Antibody Fv variants against an HMA domain-containing protein

The target is an HMA domain-containing protein from the Terrabacteria group: MKQVTLKIDGMKCGMCEAHINDNVRHLDGIKKVSSSHIKGTCQIVCEDNVSIEDIKGAITKDGYHVLDEESSPYEKKGLFARIFKK

The starting Fv, with each chain numbered sequentially, is: VH: QVQLVQSGAEVKKPGASVKVSCKASGYTFTDYYIHWVRQAPGQGLEWMGYINIRNGIPKYNEKFKGKATMTSDTSASTAYMELSSLRSDDTAVYYCARPGGGSGVYFAYWGQGTTVTVSS VL: DIVMTQSPSTLSASVGDRVTITCKASQSVYNILAWYQQKPGKAPKLLISDATTLQSGVPSRFSGSGSGTEFTLTISSLQPDDFATYFCQQPYGVPATFGQGTKLEIK

Folding the sequences together gives this model.
Amino acid sequence: MKQVTLKIDGMKCGMCEAHINDNVRHLDGIKKVSSSHIKGTCQIVCEDNVSIEDIKGAITKDGYHVLDEESSPYEKKGLFARIFKK
Amino acid sequence: QVQLVQSGAEVKKPGASVKVSCKASGYTFTDYYIHWVRQAPGQGLEWMGYINIRNGIPKYNEKFKGKATMTSDTSASTAYMELSSLRSDDTAVYYCARPGGGSGVYFAYWGQGTTVTVSS
Amino acid sequence: DIVMTQSPSTLSASVGDRVTITCKASQSVYNILAWYQQKPGKAPKLLISDATTLQSGVPSRFSGSGSGTEFTLTISSLQPDDFATYFCQQPYGVPATFGQGTKLEIK
């Protein structure tokens, strides 16, 4: 899995976060999505084969602008992973 | 000119369901979300949720999950809201509303409202 | 949920009066606040968005102010057409929420 972080212009409230999250979550292979209008970011955990361009399209079709993107490998972290981390 | 025209008043018994329609005209239907807002008699306004018309994805106020189902038919330029398992406290006027700008959050255009009365 | 509290609940006034209606949010909504006017049997009408922005076709006697948690709607010289119920709304959070309304009545 991978983590994608997008910088977004035009996201000014929690309702905007909801629009972005719901539209991105609709794509196949999305595991988690979290947006912050304070930070101006959307963080996505998804399968490695999910197209970043498809993610961006789900956002830009509502009139938001994607300013920057980062992608990195992601390891699933759960409650048990925190317990064994010392 | 932007218009939202809703279906007529409904009288239902407890346990029934109702489907309210909201026909849009005067703009590109798929460019805007449709929101639903209710107003119980003598009460204020309550946001129920929205539907993204472009992709058909609804979002519900948690209070109405399981009660309301929001759908659309883009070929008919019509949004729908179905209320299931009606109770007397579902008696209200139900409005559809559209934002003023693309992903805007303020309701510039409203339907005329649909009165749903649930009585035993 | 963000709770919106309006005051007063009912306001009696005469034509020509200056009136103010206050809306308080339970947490900051920044400037993401609207005011609506509703007459009996009619849908609400958007008057003001972003706390201060007057909508097209709305008379200039209406104005909005405030940010964060406290907002006001002012009518500078009340006209007969202004007797109605007024609602504030925050769409900043999810769910969007409305104030309970202020009924503006003729004195």

All structures and binding outcomes here are computational estimates, and none has been measured.

1. The first variant combines heavy Asn55Asp/Ile57Val with light Tyr92Met/Val94Ile, and its predicted binding is far weaker than that of the starting design. In the starting design, heavy Asn55 hydrogen-bonds to target Asn23, heavy Ile57 rests against target His26, and light Val94 against target Met15. Light Tyr92 lies against target Cys13 and His37, hydrogen-bonds to that histidine, and makes backbone hydrogen bonds with target Gly14 and Met15. The variant cannot be placed reliably on the target, so the cause is unresolved. The starting design remains the current lead.

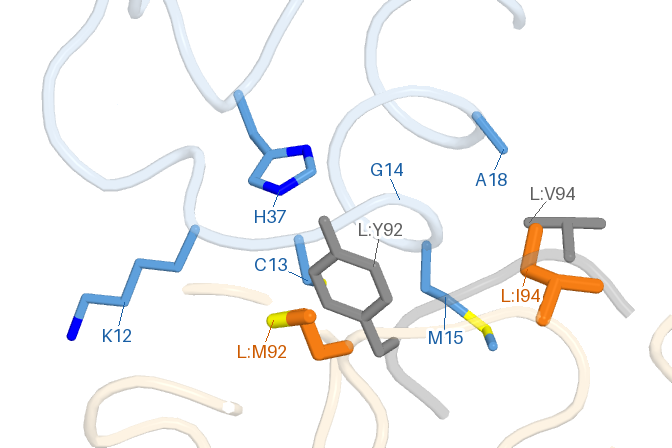
Light Tyr92Met/Val94Ile near target Cys13, Met15 and His37, with old side chains in gray, new ones in orange and target residues in blue. In every panel, a dashed line is a polar contact in that particular model; only those that persist from model to model count as bonds in the text.

2. By the model's reckoning, heavy Ser103Asp with light Tyr30Val/Asp50Arg/Tyr92Phe is a much weaker binder than the current lead. Light Tyr30 and Asp50 only graze target Ile38 and Lys12, respectively, while heavy Ser103 hydrogen-bonds to the backbone of target Asp62. An aspartate there might repel that acidic residue, but the variant has no dependable pose and no substitution is tested alone.

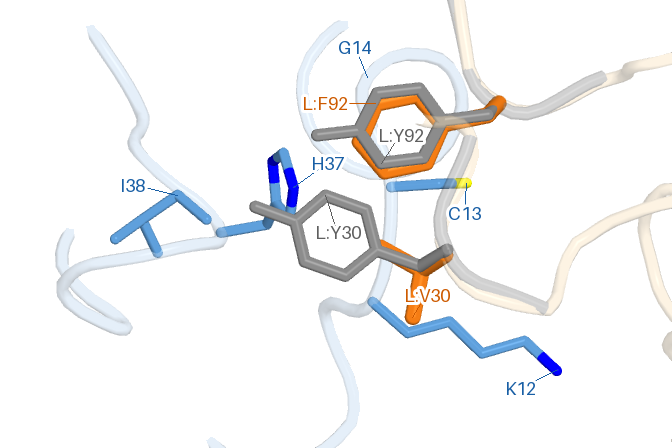
Light Tyr30Val/Tyr92Phe, laid onto the earlier design's pose, near target Cys13, His37 and Ile38.

3. Heavy Tyr33Lys is a large predicted loss for binding. This CDR-H1 tyrosine sits against target His19 and Asp62 and hydrogen-bonds to target Asn23 and Asp62, linking two helices. Lysine could in principle pair with the aspartate, yet no convincing complex emerges. A flexible, charged chain probably cannot replace a ring that holds its hydroxyl in place.

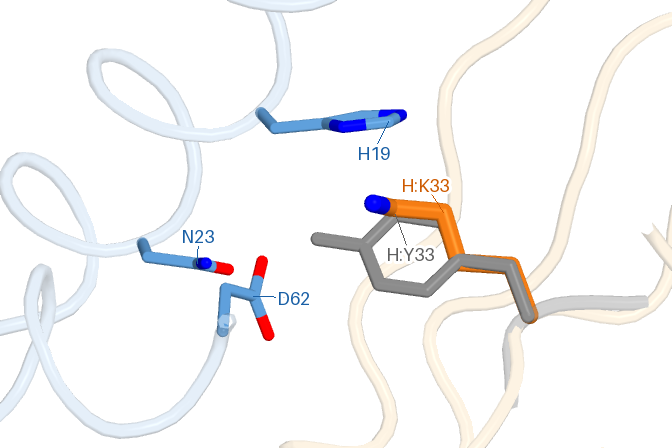
Heavy Tyr33Lys, laid onto the earlier design's pose, with target His19, Asn23 and Asp62.

4. The modelled interface after heavy Gly102Pro is plausibly far more stable. The CDR-H3 glycine has no consistent contact with the target, and the proline only brushes target Asp62. Neighboring heavy Ser103 even loses its packing against that aspartate and its side-chain hydrogen bond to the aspartate's backbone. The contacts do not explain the gain, though proline may stiffen the loop in a useful shape. This variant becomes the current lead.

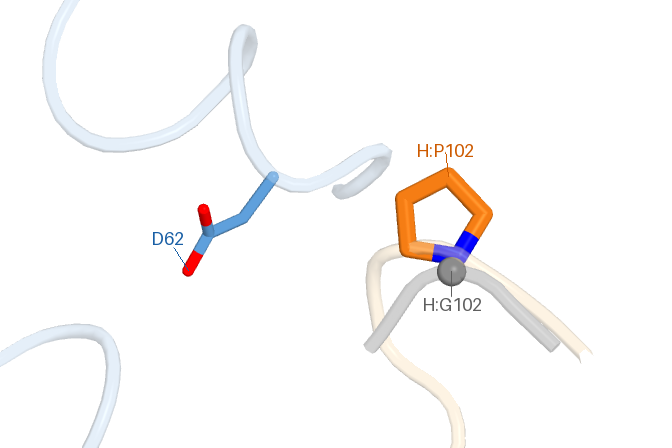
Heavy Gly102Pro beside target Asp62.

5. For the heavy Tyr33Asn variant, computed binding is far weaker than that of the current lead. Asparagine can form hydrogen bonds, but it is probably too short to reach target Asn23 and Asp62 as tyrosine does, and it has no ring to lay against target His19. Its own contacts are uncertain because the variant finds no clear position on the target.

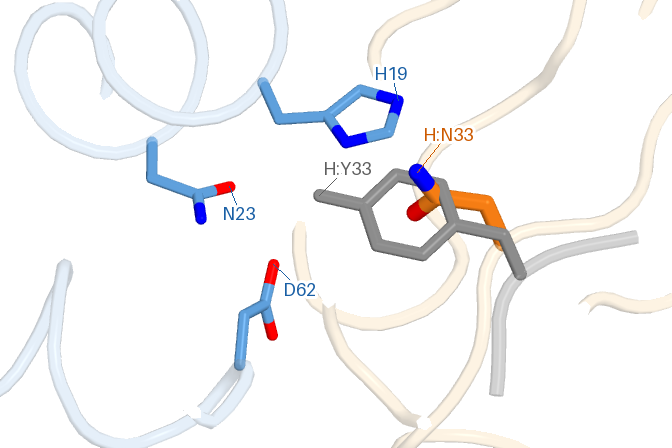
Heavy Tyr33Asn with target His19, Asn23 and Asp62.

6. The model rates heavy Arg54Glu/Ile57Val/Lys59Arg/Ser103Ile a stronger binder than the current lead. Heavy Ile103 gives up the serine's backbone hydrogen bond with target Asp62 but extends its packing from target Tyr64 to Gly10, Asp62 and Gly63 as well. In CDR-H2, heavy Glu54 forms a salt bridge with target Lys61, replacing the arginine's bridge to Asp62, and heavy Val57 still meets target His26. Heavy Arg59 keeps the salt bridge to target Asp22, though it lies near the like charge of target Arg25. Heavy Tyr50 gains hydrogen bonds to target Asp22 and the His19 backbone. The wider packing and new bonds may both help, but no single substitution can be credited. All four are carried forward.

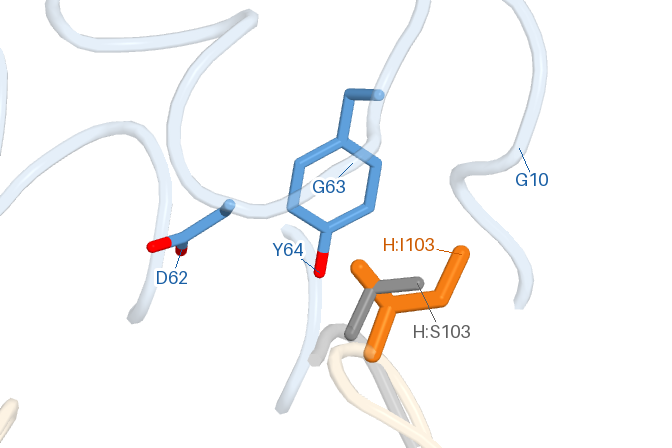
Heavy Ser103Ile with target Gly10, Asp62, Gly63 and Tyr64.

7. Heavy Ile103Leu is an expected loss for binding. Leucine keeps the contacts with target Gly63 and Tyr64 but loses those with Gly10 and Asp62. The two side chains are alike in size and hydrophobicity, so shape is the likely cause: isoleucine branches nearer the backbone and seems to fit this surface better.

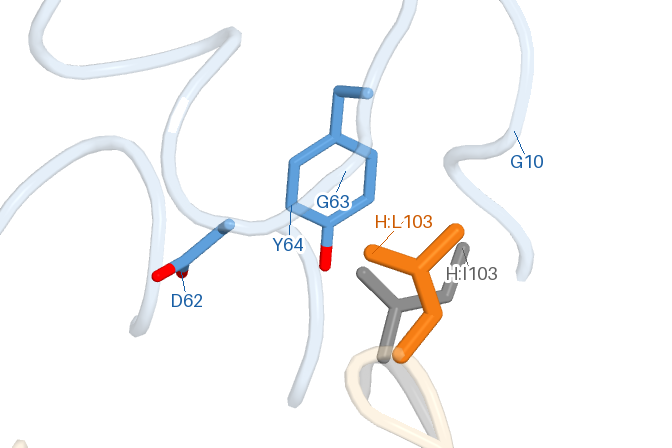
Heavy Ile103Leu with target Gly10, Asp62, Gly63 and Tyr64.

8. After light Tyr92Phe, the interface is predicted to be less stable. The CDR-L3 ring still lies against target Cys13 and His37, and the backbone hydrogen bonds with target Gly14 and Met15 persist. Only the hydrogen bond to target His37 disappears, which suggests that the tyrosine hydroxyl contributes in its own right.

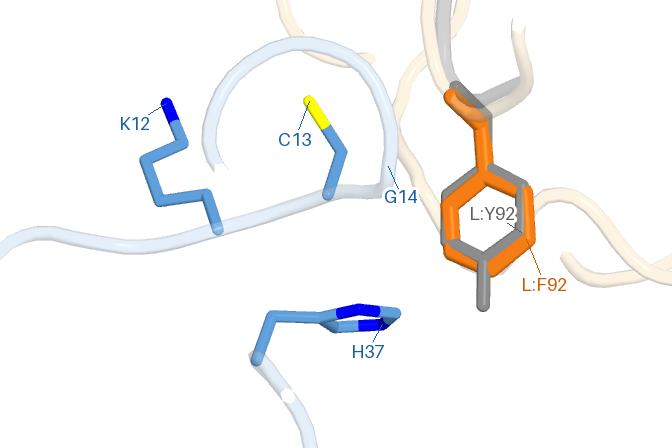
Light Tyr92Phe with target Cys13, Gly14 and His37.

9. The heavy Ile103Trp variant is assessed next, and its predicted binding is far weaker than that of the current lead. Tryptophan contacts target Asp62 and Gly63 but loses Gly10 and Tyr64, and heavy Tyr50 loses its hydrogen bond to the target His19 backbone. The large ring may fit poorly enough to shift other parts of the interface.

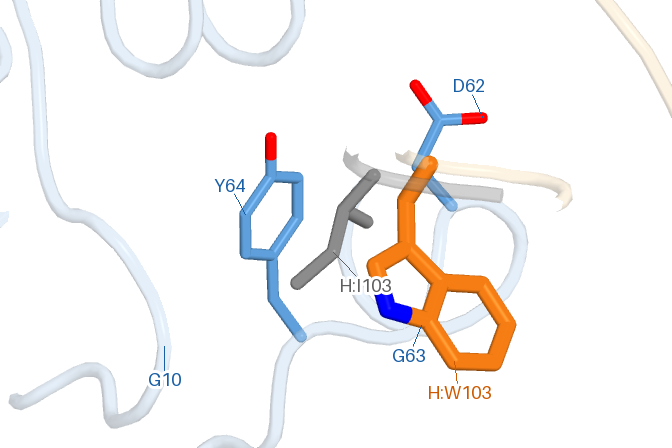
Heavy Ile103Trp with target Gly10, Asp62, Gly63 and Tyr64.

10. As modelled, heavy Tyr50Asn is a much weaker binder than the current lead. The CDR-H2 tyrosine presses against target Met15 and His19 while hydrogen-bonding to target Asp22 and the His19 backbone. Asparagine touches and hydrogen-bonds to that histidine alone. It appears too small to span this stretch of helix.

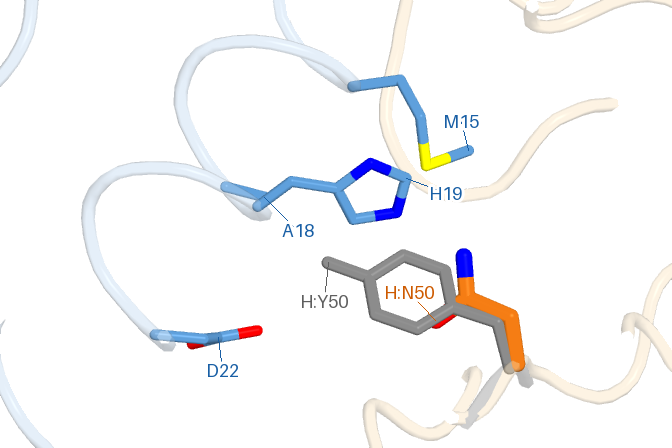
Heavy Tyr50Asn with target Met15, Ala18, His19 and Asp22.

11. Heavy Tyr33Phe is a large computed loss for binding. The ring stays against target His19 and Asp62, but the hydrogen bonds to target Asn23 and Asp62 are gone. Since only the hydroxyl is removed, those bonds probably account for much of this position's value. Together with the lysine and asparagine variants, this points to a need for a polar group held at tyrosine's reach.

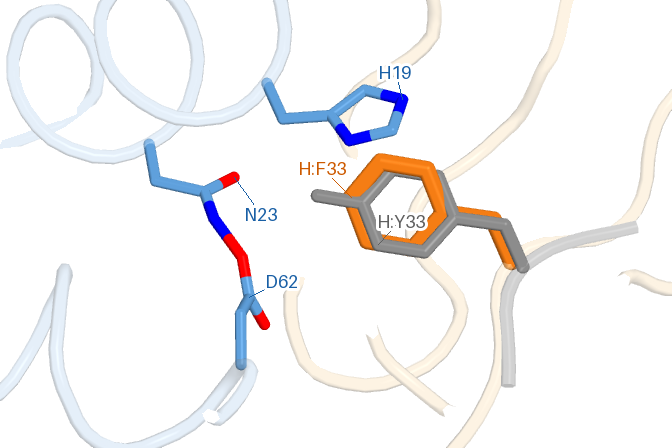
Heavy Tyr33Phe with target His19, Asn23 and Asp62.

12. With heavy Tyr33Arg/Tyr50Arg and light Tyr92Ile/Val94Ile, the modelled interface is plausibly far less stable. The variant removes the tyrosines that lie against target Cys13, Met15, His19, His37 and Asp62, and its binding geometry is unresolved. Each of those tyrosines is sensitive to substitution alone, so several losses may add together. The effect of light Val94Ile cannot be separated.

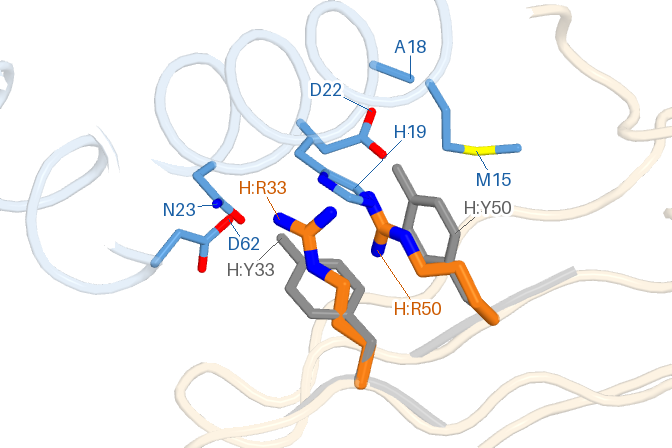
Heavy Tyr33Arg/Tyr50Arg, laid onto the earlier design's pose, near target Met15, His19, Asp22, Asn23 and Asp62.

13. For the light Val94Ser variant, expected binding is far weaker than that of the current lead. This CDR-L3 valine joins heavy Trp47, Tyr50 and Val105 around target Met15. Serine makes no lasting target contact, and heavy Tyr50 loses its hydrogen bond to the target His19 backbone. A small polar side chain probably leaves a gap in the methionine's hydrophobic surroundings.

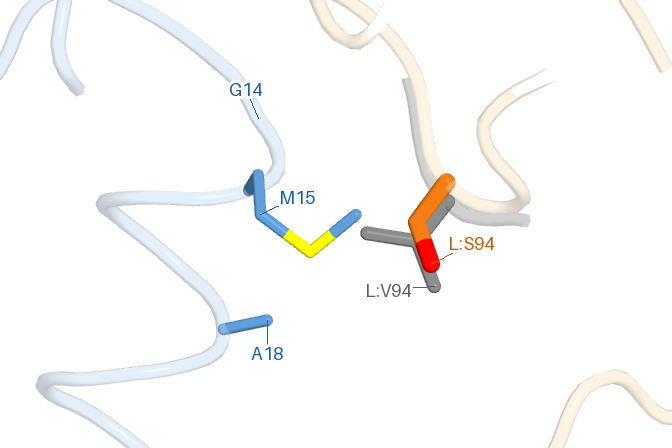
Light Val94Ser with target Gly14, Met15 and Ala18.

14. By the model's reckoning, heavy Glu54Arg is a stronger binder than the current lead. Both side chains lie against target Lys61. Glutamate pairs with that lysine's charge, whereas arginine, the starting residue, hydrogen-bonds to its backbone and forms a salt bridge with target Asp62. This arrangement seems to hold the helix better, and it suggests that the gain in variant 6 comes from the other substitutions. Heavy Arg54 is carried forward in the current lead.

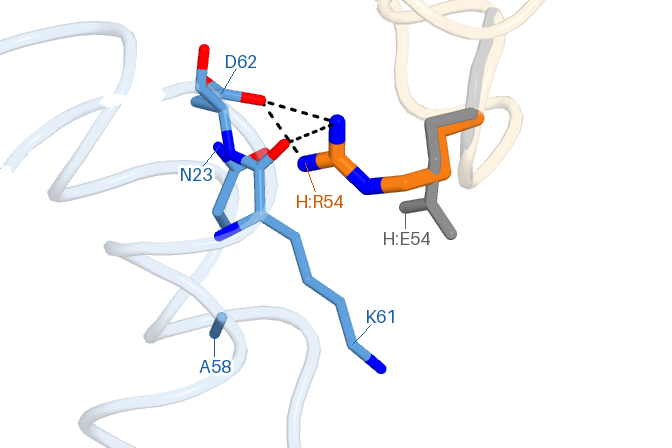
Heavy Glu54Arg with target Ala58, Lys61 and Asp62.

15. Heavy Tyr33Phe/Arg59Lys with light Pro91Leu/Tyr92Gln is a large predicted loss for binding. Light Leu91 gains packing and a backbone hydrogen bond with target Met15, and heavy Lys59 keeps the salt bridge to target Asp22 without approaching Arg25. However, heavy Phe33 touches only target His19, and light Gln92 keeps only the backbone bond with target Gly14. Heavy Tyr50 also loses its bond to the target His19 backbone, and heavy Ile103 its contact with target Asp62. Heavy Tyr33Phe is very costly alone and probably explains part of the result.

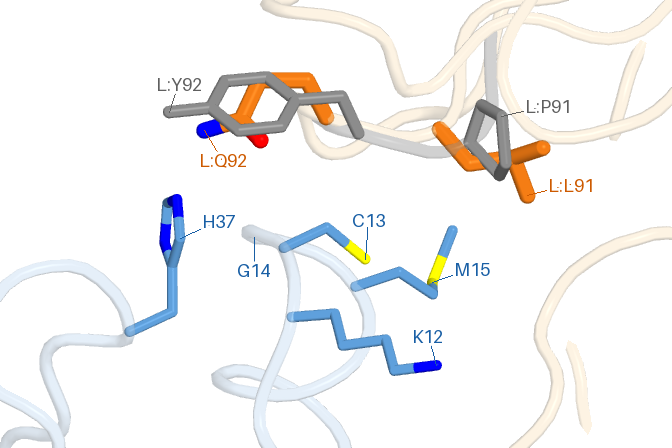
Light Pro91Leu/Tyr92Gln with target Cys13, Gly14, Met15 and His37.

16. The interface after heavy Arg54Gly/Asn55His/Ile103Trp and light Tyr92Pro is computed to be far less stable. No trustworthy pose shows the new contacts. Glycine cannot supply the salt bridge to target Asp62, proline may distort the CDR-L3 backbone that meets target Gly14 and Met15, and heavy Ile103Trp is unfavorable by itself. The share of each substitution is unknown.

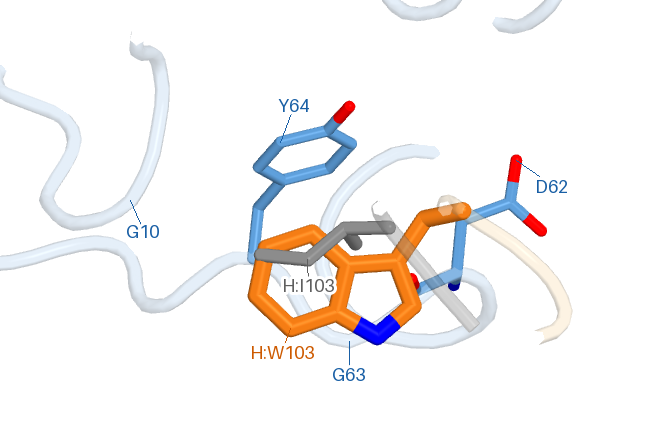
Heavy Ile103Trp beside target Gly10, Asp62, Gly63 and Tyr64.

17. The heavy Asn55Gly variant has weaker predicted binding than the current lead. The CDR-H2 asparagine hydrogen-bonds to target Asn23, while glycine only skims target His26. The missing bond is a likely cause, perhaps along with added loop flexibility. Heavy Tyr33 and Asn52 also bond to target Asn23, which may cushion the loss.

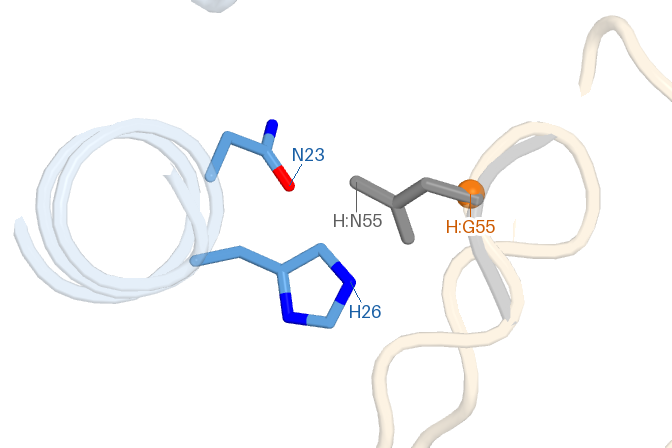
Heavy Asn55Gly with target Asn23 and His26.

18. The model rates heavy Ile103Leu with light Ile32Glu/Gly93Tyr/Val94Asp a much weaker binder than the current lead. Before substitution, light Ile32 has only glancing contact with target Lys12 and Cys13, as does light Gly93 with target Met15. The variant cannot be positioned with confidence. A charge in place of light Val94 probably suits the target methionine poorly, and heavy Ile103Leu is a loss alone, but the effects cannot be separated.

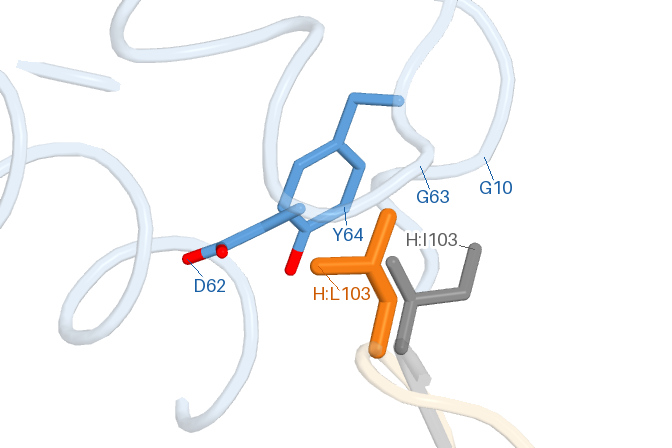
Heavy Ile103Leu beside target Gly10, Asp62, Gly63 and Tyr64.

The best design overall is variant 14, which differs from the start by heavy Ile57Val/Lys59Arg/Gly102Pro/Ser103Ile. Its interface is modelled with confidence, and it is predicted to bind far more strongly than the starting design. Its sequence is: VH: QVQLVQSGAEVKKPGASVKVSCKASGYTFTDYYIHWVRQAPGQGLEWMGYINIRNGVPRYNEKFKGKATMTSDTSASTAYMELSSLRSDDTAVYYCARPGGPIGVYFAYWGQGTTVTVSS VL: DIVMTQSPSTLSASVGDRVTITCKASQSVYNILAWYQQKPGKAPKLLISDATTLQSGVPSRFSGSGSGTEFTLTISSLQPDDFATYFCQQPYGVPATFGQGTKLEIK

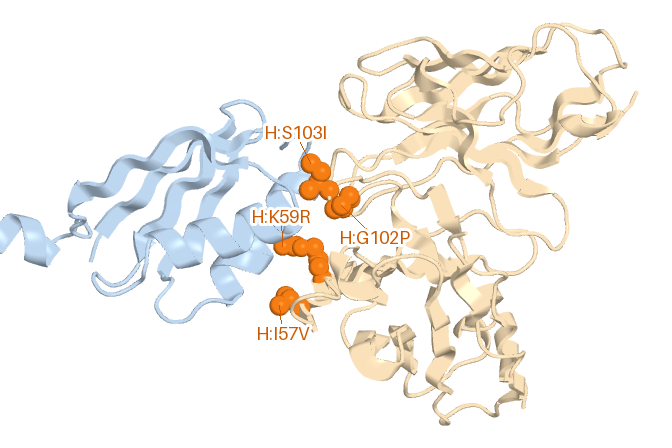
The whole final complex, with the target in pale blue, the binder in pale orange and side chains that differ from the start as orange spheres.

Against this target, the predictions favor tyrosines that both pack and hydrogen-bond: heavy Tyr33 at target His19, Asn23 and Asp62, heavy Tyr50 along target Met15, His19 and Asp22, and light Tyr92 at target Cys13 and His37. They also favor hydrophobic surroundings for target Met15, including light Val94. In CDR-H3, they prefer proline at heavy 102 and the compact, branched isoleucine at heavy 103. In CDR-H2, they prefer arginine at heavy 54 for target Lys61 and Asp62, and asparagine at heavy 55 for target Asn23. Every lead keeps an aliphatic residue at heavy 57 and a positive charge at heavy 59, though neither position is tested alone.

The predictions argue against replacing these tyrosines, even with phenylalanine at heavy 33 or light 92. They also disfavor a small polar residue at light 94, leucine or tryptophan at heavy 103, glutamate at heavy 54 and glycine at heavy 55.